Replacements in a minibinder against an AMP-binding enzyme C-terminal domain

The target was an AMP-binding enzyme C-terminal domain-containing protein from unclassified Candidatus Rokubacteria, possibly represented here by a single domain. Its site comprised the strands at Ala15–Val17 and Tyr22–Thr26, a basic stretch at Arg28–Lys30, and the Thr115–Lys119 loop.

Target sequence: MEPIPQDGFLTGDLARVDADGYLYVTGRKKDLIIRGGVNVAPAEITTALLAHAAVADAATIGVPDAVYGEAIVSFVCARAGHRVSPSEMREHCGARLAAFKVPAHVIVVDAIPKTERGKVARRALEQLWRERGAPSVP

Starting binder, 88 residues: SLIRIRREGRALDFYLDGDADVELNVFLRGRRVTIYASGNDAREIARQLVRFFRRNGYERVRVRRLPPEPDDPPEEDYLNFLITAILR

Computed backbone of the complex, before any changes:
């Protein structure tokens, strides 16, 4: 029996939102990154990045990779008056996540493209990645 | 069955079935809950959310189908719903 749900057969991710909060949850397999045959939830990585005090916003996608099938790419936006670097963000993730979940690439951006419904605009992020080395941050 | 929700005060715990084809964006502001549900299971998820809210102390429980967004998958059954509710 799972501790919190106590419903026995529900095997999805446990996620909690409390007062004046935001929560993103997905069960879509197309929204998972498959890296080296292992499913990785972009939201887990994004949540870890958002825990960093200098990070205002973040998003994570999978991109084609010759070795792993997909590689993990994260985009981060710094808070006003703060700076972040890709190496700092990867180190932060390494302290919090299993090694295979650490983004292969972190790209610093001015803003994460999103719709009014809170959906990350994935095609815009894919465009930024295809342009390779998306516009240099600050 | 695709989703289970537990309320603790104003907080909500969500437990999504591992096979559920849905993306949820949940916004909690004061006593108001706003949920965008998108995916091939979005209609069923929306129905289960409405049932949960009506049985668990929420008022003004509403559901509305929304038009697709430009980045939505071209899947035939991919739908978008807005669910809103206010905790009494």
């Amino acid at each position: 029996m799972e501790p919190i749900p106590q419903d026995g057969f529900l095997t999805g991710d446990l996620a909690r939102v409390d007062a004046d909060g935001y929560l993103y949850v997905t069960g879509r397999k197309k929204d998972l990154i498959i890296r080296g045959g292992v499913n990785v939830a972009p939201a887990e990585i994004t949540t870890a990045l958002l825990a960093h005090a200098a990070v205002a916003d973040a998003a994570t996608i999978g991109v084609p990779d010759a070795v792993y099938g997909e590689a993990i790419v994260s985009f981060v936006c710094a808070r006003a008056g703060h700076r972040v670097s890709p190496s700092e963000m990867r180190e932060h993730c390494g302290a919090r996540l299993a090694a295979f979940k650490v983004p292969a690439h972190v790209i610093v951006v001015d803003a994460i493209p999103k719709t009014e419904r809170g959906k990350v605009a994935r095609r815009a992020l894919e465009q930024l990645w295809r342009e390779r080395g998306a516009p240099s941050v600050p | 069955s695709l989703i289970r929700i537990r309320r603790e005060g104003r907080a909500l715990d969500f437990y999504l079935d591992g096979d559920a084809d849905v993306e949820l964006n949940v916004f909690l502001r004061g006593r108001r809950v706003t949920i965008y549900a998108s995916g091939n299971d979005a209609r069923e998820i929306a129905r289960q959310l409405v049932r949960f809210f009506r049985r668990n102390g929420y008022e003004r429980v509403r559901v509305r189908r929304l038009p697709p967004e430009p980045d939505d998958p071209p899947e035939e059954d991919y739908l978008n719903f807005l669910i809103t509710a206010i905790l009494r």

The binder's second and third strands paired with the target's strands, while an acidic binder loop reached target Arg28, Lys30, Arg117 and Lys119. All structures and effects on binding were computed, not measured. Each step was built on the running best and compared with it.

1. Variant p.Glu23Ser showed essentially no change in predicted affinity and was not kept. In the binder's third strand, Glu23 had packed against target Tyr24 and Lys119, close to the like charge of Asp31. Serine kept the Tyr24 contact, lost Lys119 and hydrogen-bonded to Thr26. The new bond and relief from repulsion may have offset the lost packing.

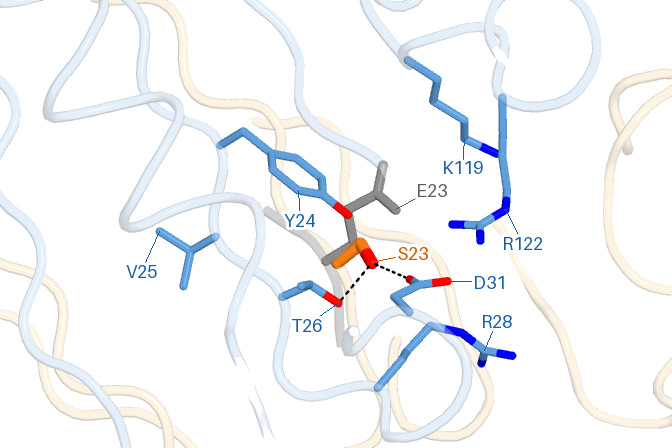
Binder p.Glu23Ser, with the old side chain gray, the new one orange, and target residues including Tyr24, Thr26, Asp31 and Lys119 blue. Only one of the repeated predictions is pictured each time, with dashes for its possible hydrogen bonds; some don't hold up in repeat predictions, and the text doesn't count them.

2. Following p.Leu12Ile/p.Asp72Ser, the complex showed greatly impaired binding in the model, and the pair was dropped. Isoleucine preserved the second strand's backbone hydrogen bond to target Val17. In the acidic loop, serine lost Asp72's salt bridge to target Lys119, and binder Asn80 also lost its hydrogen bond to that lysine. The missing charge was a plausible cause, although neither replacement was tested alone.

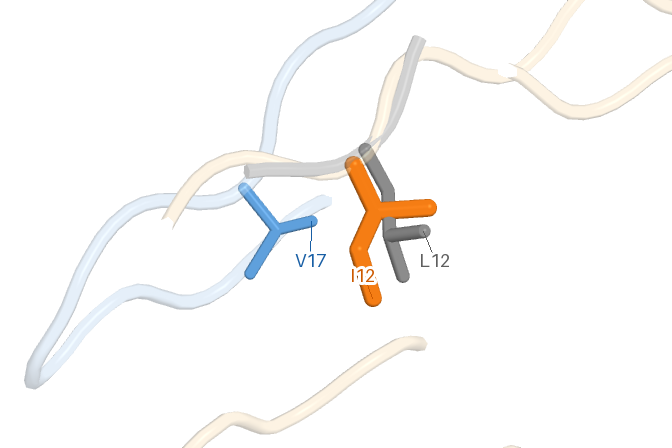
Binder p.Leu12Ile beside target Val17.

3. Under p.Asn25Val, the predicted interface became stronger, and this variant became the running best. The third-strand asparagine had hydrogen-bonded to target Tyr22 and packed against it and Gly118. Valine gave up the bond but extended the packing to Tyr24 and Lys119. A branched, nonpolar side chain that favors strands probably suited this surface of aromatic rings and lysine methylenes. Elsewhere, binder Tyr78 gained a hydrogen bond to target Lys119 as binder Ser38 lost one.

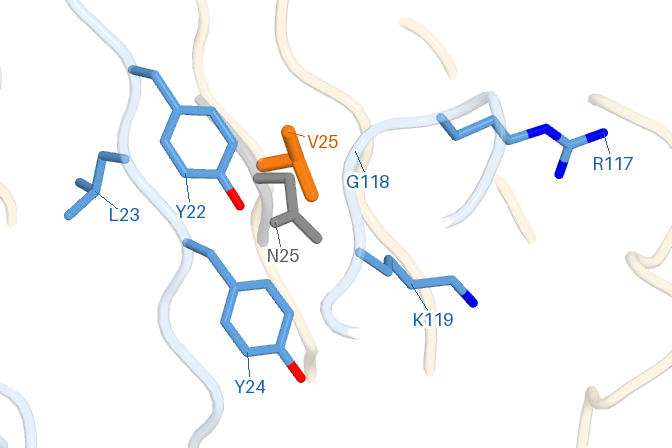
Binder p.Asn25Val among target Tyr22, Tyr24, Gly118 and Lys119.

4. Variant p.Glu69Tyr gave a large loss in predicted affinity and was discarded. From the acidic loop, Glu69 had hydrogen-bonded to target Thr115, packed on Arg117 and formed a salt bridge with Lys119. Tyrosine retained only the Arg117 contact, and binder Asp72 lost its own bridge to Lys119. A neutral ring apparently could not substitute for a carboxylate against this basic loop.

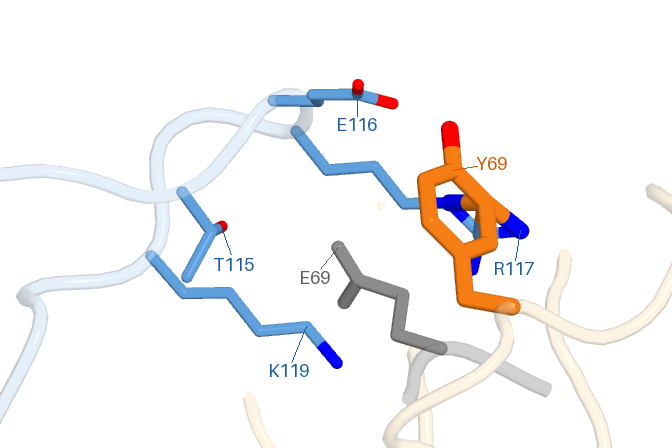
Binder p.Glu69Tyr near target Thr115, Arg117 and Lys119.

5. Following p.Asn40Glu/p.Tyr78Gln, modelled binding was about unchanged, and the running best stood. Binder loop position 40 only grazed target Arg28 with either side chain. Tyr78, also in a loop, had packed on Arg28 and hydrogen-bonded to Lys119, whereas glutamine hydrogen-bonded to Arg28. Binder Ser38 regained its bond to Lys119 and binder Glu75 lost its bridge to Arg28, so the exchanges may have balanced.

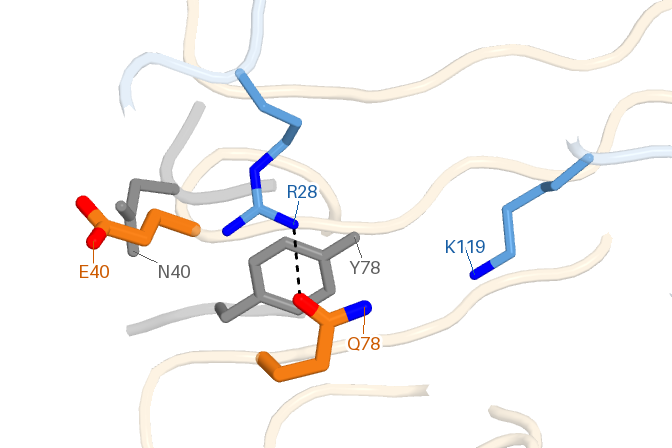
Binder p.Asn40Glu/p.Tyr78Gln with target Arg28 and Lys119.

6. Under p.Glu23Tyr, the computed interface became much weaker, and the replacement was rejected. In the running best, Glu23 hydrogen-bonded to target Tyr24 and packed on Tyr24, Arg28 and Lys119. Tyrosine reached Thr26 but lost the hydrogen bond and the Arg28 contact, while binder Val25 lost its packing on target Tyr22 and Lys119. Since serine had been tolerated in the starting design, bulk seemed a likelier problem than lost charge.

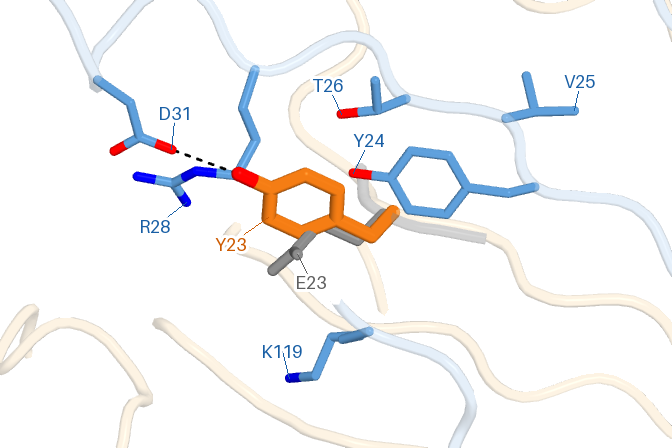
Binder p.Glu23Tyr among target Tyr24, Thr26, Arg28, Asp31 and Lys119.

7. Variant p.Glu23Ile/p.Leu24Ala showed a large loss in expected affinity and was set aside. Isoleucine still packed on target Arg28 and Lys119 but lost all contact with Tyr24. Alanine kept the backbone hydrogen bond to target Val25 without leucine's side-chain packing. Further along the third strand, binder Leu28 lost a backbone bond to target Asp20. The strand may have seated less well, though this step could not divide the effect between the replacements.

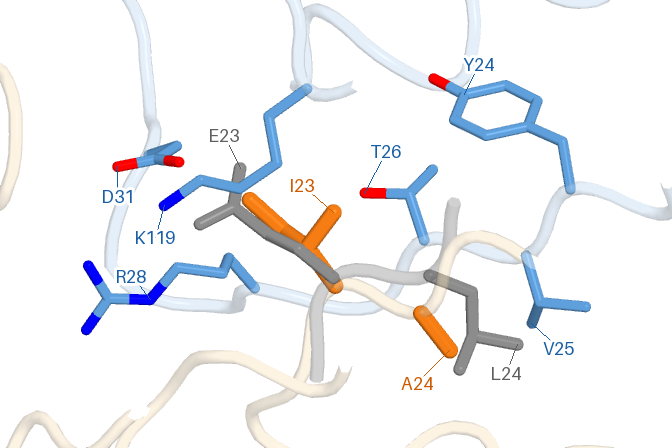
Binder p.Glu23Ile/p.Leu24Ala with target Tyr24, Val25, Arg28 and Lys119.

8. Following p.Glu75Asn, predicted binding was impaired, and glutamate stayed. Glu75 had formed salt bridges from the acidic loop to target Arg28 and Lys30, whereas the shorter, neutral asparagine made no lasting target contact. Binder Asp21 and Glu23 also lost their hold on Arg28, suggesting that Glu75 helped position that arginine for its other partners.

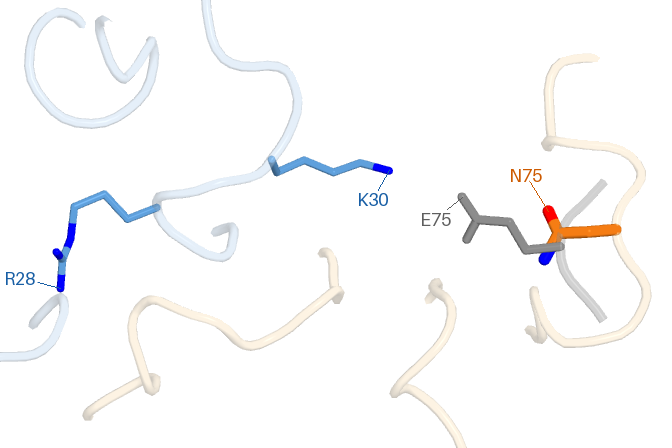
Binder p.Glu75Asn near target Arg28 and Lys30.

9. Under p.Asp13Asn/p.Leu24Glu, the predicted interface became far weaker, and the pair was not kept. In the second strand, Asp13 had packed on target Leu14 and formed a salt bridge with Arg16. In the third, Leu24 had packed on target Val25. The variant could not be placed reliably on the target, so its contacts were unknown. Removing a charge partner or putting a carboxylate against a nonpolar surface could each have contributed.

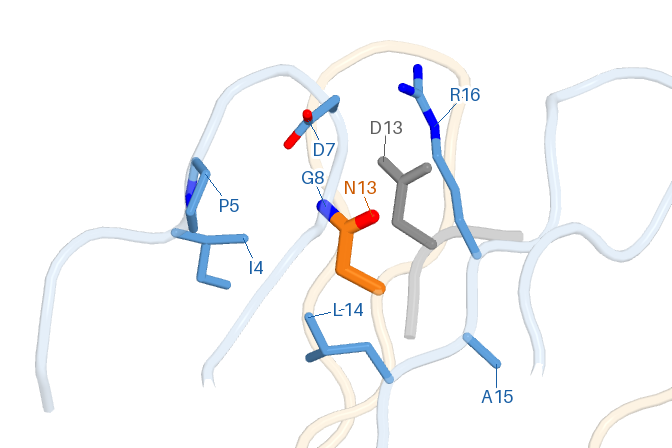
Binder p.Asp13Asn near target Leu14, Ala15 and Arg16.

10. Variant p.Pro67Gln left predicted affinity about the same and was not adopted. This binder loop position hydrogen-bonded to target Arg117 through its backbone with either residue. A main-chain contact plausibly made the side chain's identity less important.

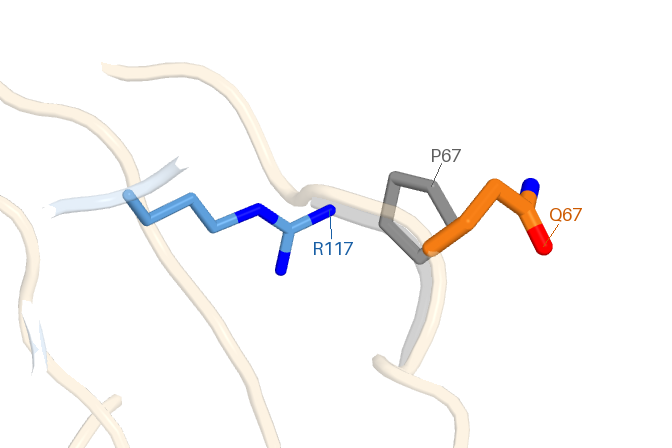
Binder p.Pro67Gln beside target Arg117.

11. Following p.Glu75Phe, the complex showed impaired binding in the model, and the running best stood. Like asparagine, phenylalanine formed no persistent target contact in place of the bridges to target Arg28 and Lys30. Binder Asp21 and Glu23 again lost Arg28. Similar results from a small amide and a large ring pointed to the missing negative charge.

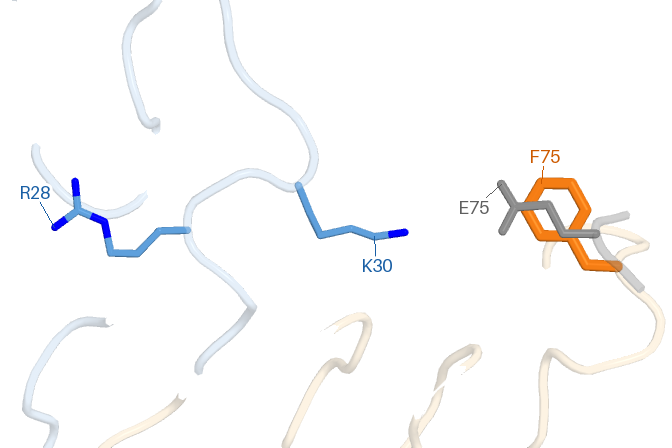
Binder p.Glu75Phe near target Arg28 and Lys30.

12. Under p.Leu24Ala, the computed interface became weaker, and leucine was retained. The backbone hydrogen bond to target Val25 survived, but a methyl group no longer packed against that valine. Strand pairing thus seemed to benefit from nonpolar side-chain contact. The loss was smaller than in step 7, implying that isoleucine at binder position 23 had added a cost there.

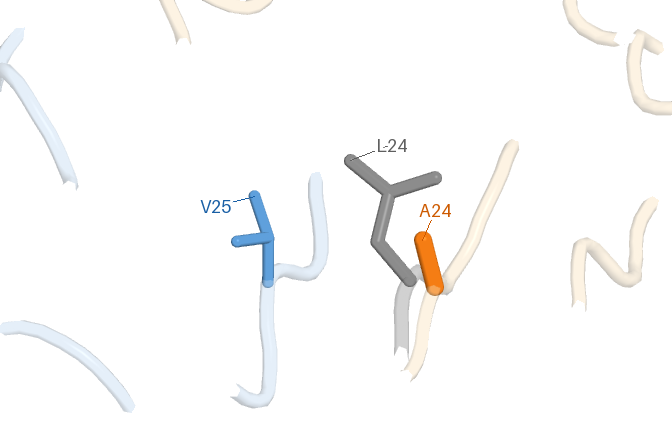
Binder p.Leu24Ala beside target Val25.

13. Variant p.Arg29Ser/p.Leu87Glu gave a gain in predicted affinity and became the running best, carrying p.Asn25Val with it. Binder position 29, ending the third strand, only brushed target Asp20 before and after. Position 87, in the binder's tail, had no sustained target contact in either form. Elsewhere, contacts were lost, including binder Glu8's bridge to target Arg16, so the contacts did not explain the gain. A more negative binder might have suited the basic site, but neither replacement could be credited alone.

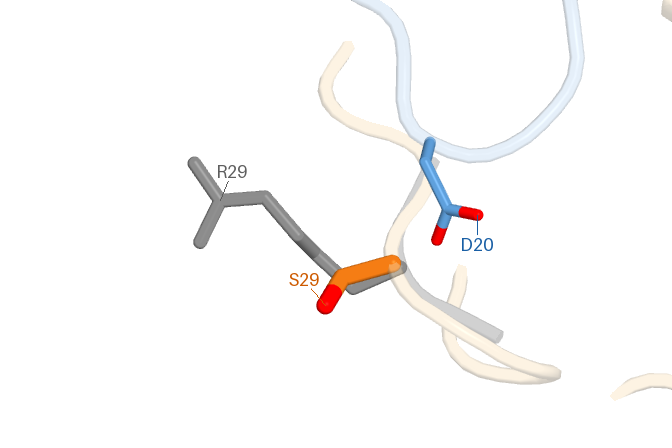
Binder p.Arg29Ser near target Asp20.

14. Following p.Glu23Tyr/p.Leu24Trp, modelled binding was severely impaired, and the pair was discarded. Tyrosine lost glutamate's contacts with target Tyr24 and Thr26, gaining Gly27 and a hydrogen bond to the Val120 backbone. Tryptophan made only glancing contact, losing both the packing and the backbone bond to target Val25. The large rings probably disturbed strand pairing, although tyrosine alone had already caused a large predicted loss in step 6.

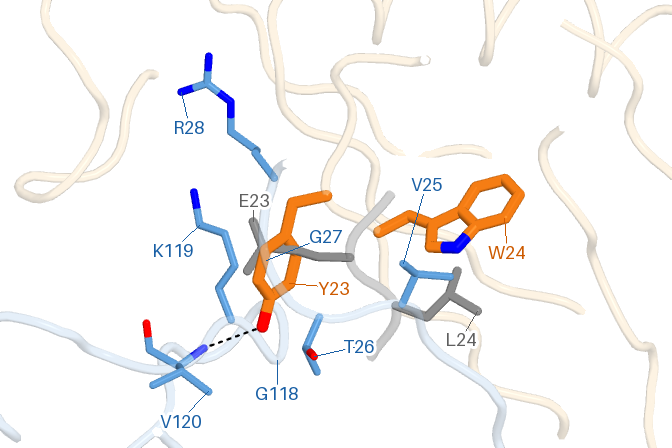
Binder p.Glu23Tyr/p.Leu24Trp with target Val25, Gly27, Arg28, Lys119 and Val120.

15. Under p.Glu75Asn, now applied to the step 13 design, the predicted interface became weaker, and the replacement was dropped. The bridges to target Arg28 and Lys30 disappeared, as did the contacts of binder Asp21 and Glu23 with Arg28. A new backbone bond from binder Gly18 to Arg28 apparently did not compensate. The preference for glutamate thus held in both backgrounds.

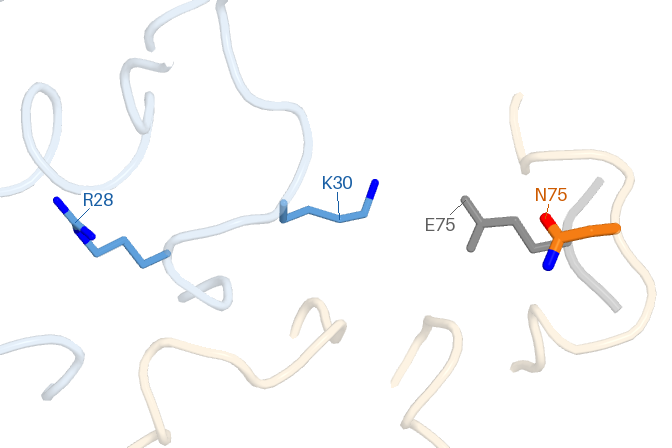
Binder p.Glu75Asn with target Arg28 and Lys30.

16. Variant p.Tyr36Trp showed a large loss in predicted affinity and was not kept. Both rings packed on target Arg117 from the binder's fourth strand. However, binder Leu16 lost its packing on target Val25, and binder Val26 lost target Val17. The larger indole may have shifted the binder's sheet, but the local contact alone did not explain the loss.

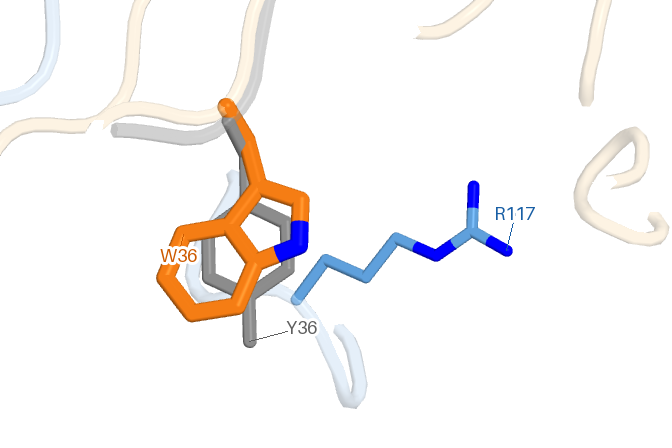
Binder p.Tyr36Trp beside target Arg117.

The overall best was the step 13 design, p.Asn25Val/p.Arg29Ser/p.Leu87Glu. Its predicted binding was far better than that of the starting design, and its interface was modelled with confidence.

Final binder: SLIRIRREGRALDFYLDGDADVELVVFLSGRRVTIYASGNDAREIARQLVRFFRRNGYERVRVRRLPPEPDDPPEEDYLNFLITAIER

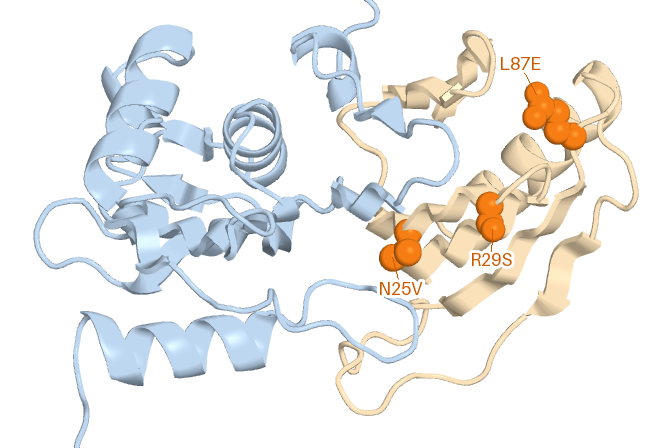
The whole final complex, with the target pale blue, the binder pale orange, and side chains that differ from the start as orange spheres.

The predictions favored a binder that paired strands with the target and supported that pairing with nonpolar side chains of moderate size. Binder Leu12 and Phe14 made backbone bonds to target Val17 and Ala15, while binder Val22, Leu24, Val26 and Leu28 ran along target Gly27 to Asp20. Leucine was preferred over alanine at binder position 24, against target Val25, and valine over asparagine at position 25, against target Tyr22, Gly118 and Lys119. Position 23 accepted glutamate or, in the starting design, serine.

Around these strands, the predictions favored carboxylates facing the target's basic residues. The clearest cases were binder Glu69, bridging to target Lys119, and binder Glu75, bridging to target Arg28 and Lys30. Binder Asp13 and Asp72 also formed salt bridges but were changed only in pairs, so their individual value remained uncertain. Serine at 29 and glutamate at 87 were favored together, for unclear reasons. The changes to avoid, by these predictions, were neutral side chains at binder positions 69 and 75, tyrosine at 23, tryptophan in place of Tyr36, and loss of the leucine packing at 24.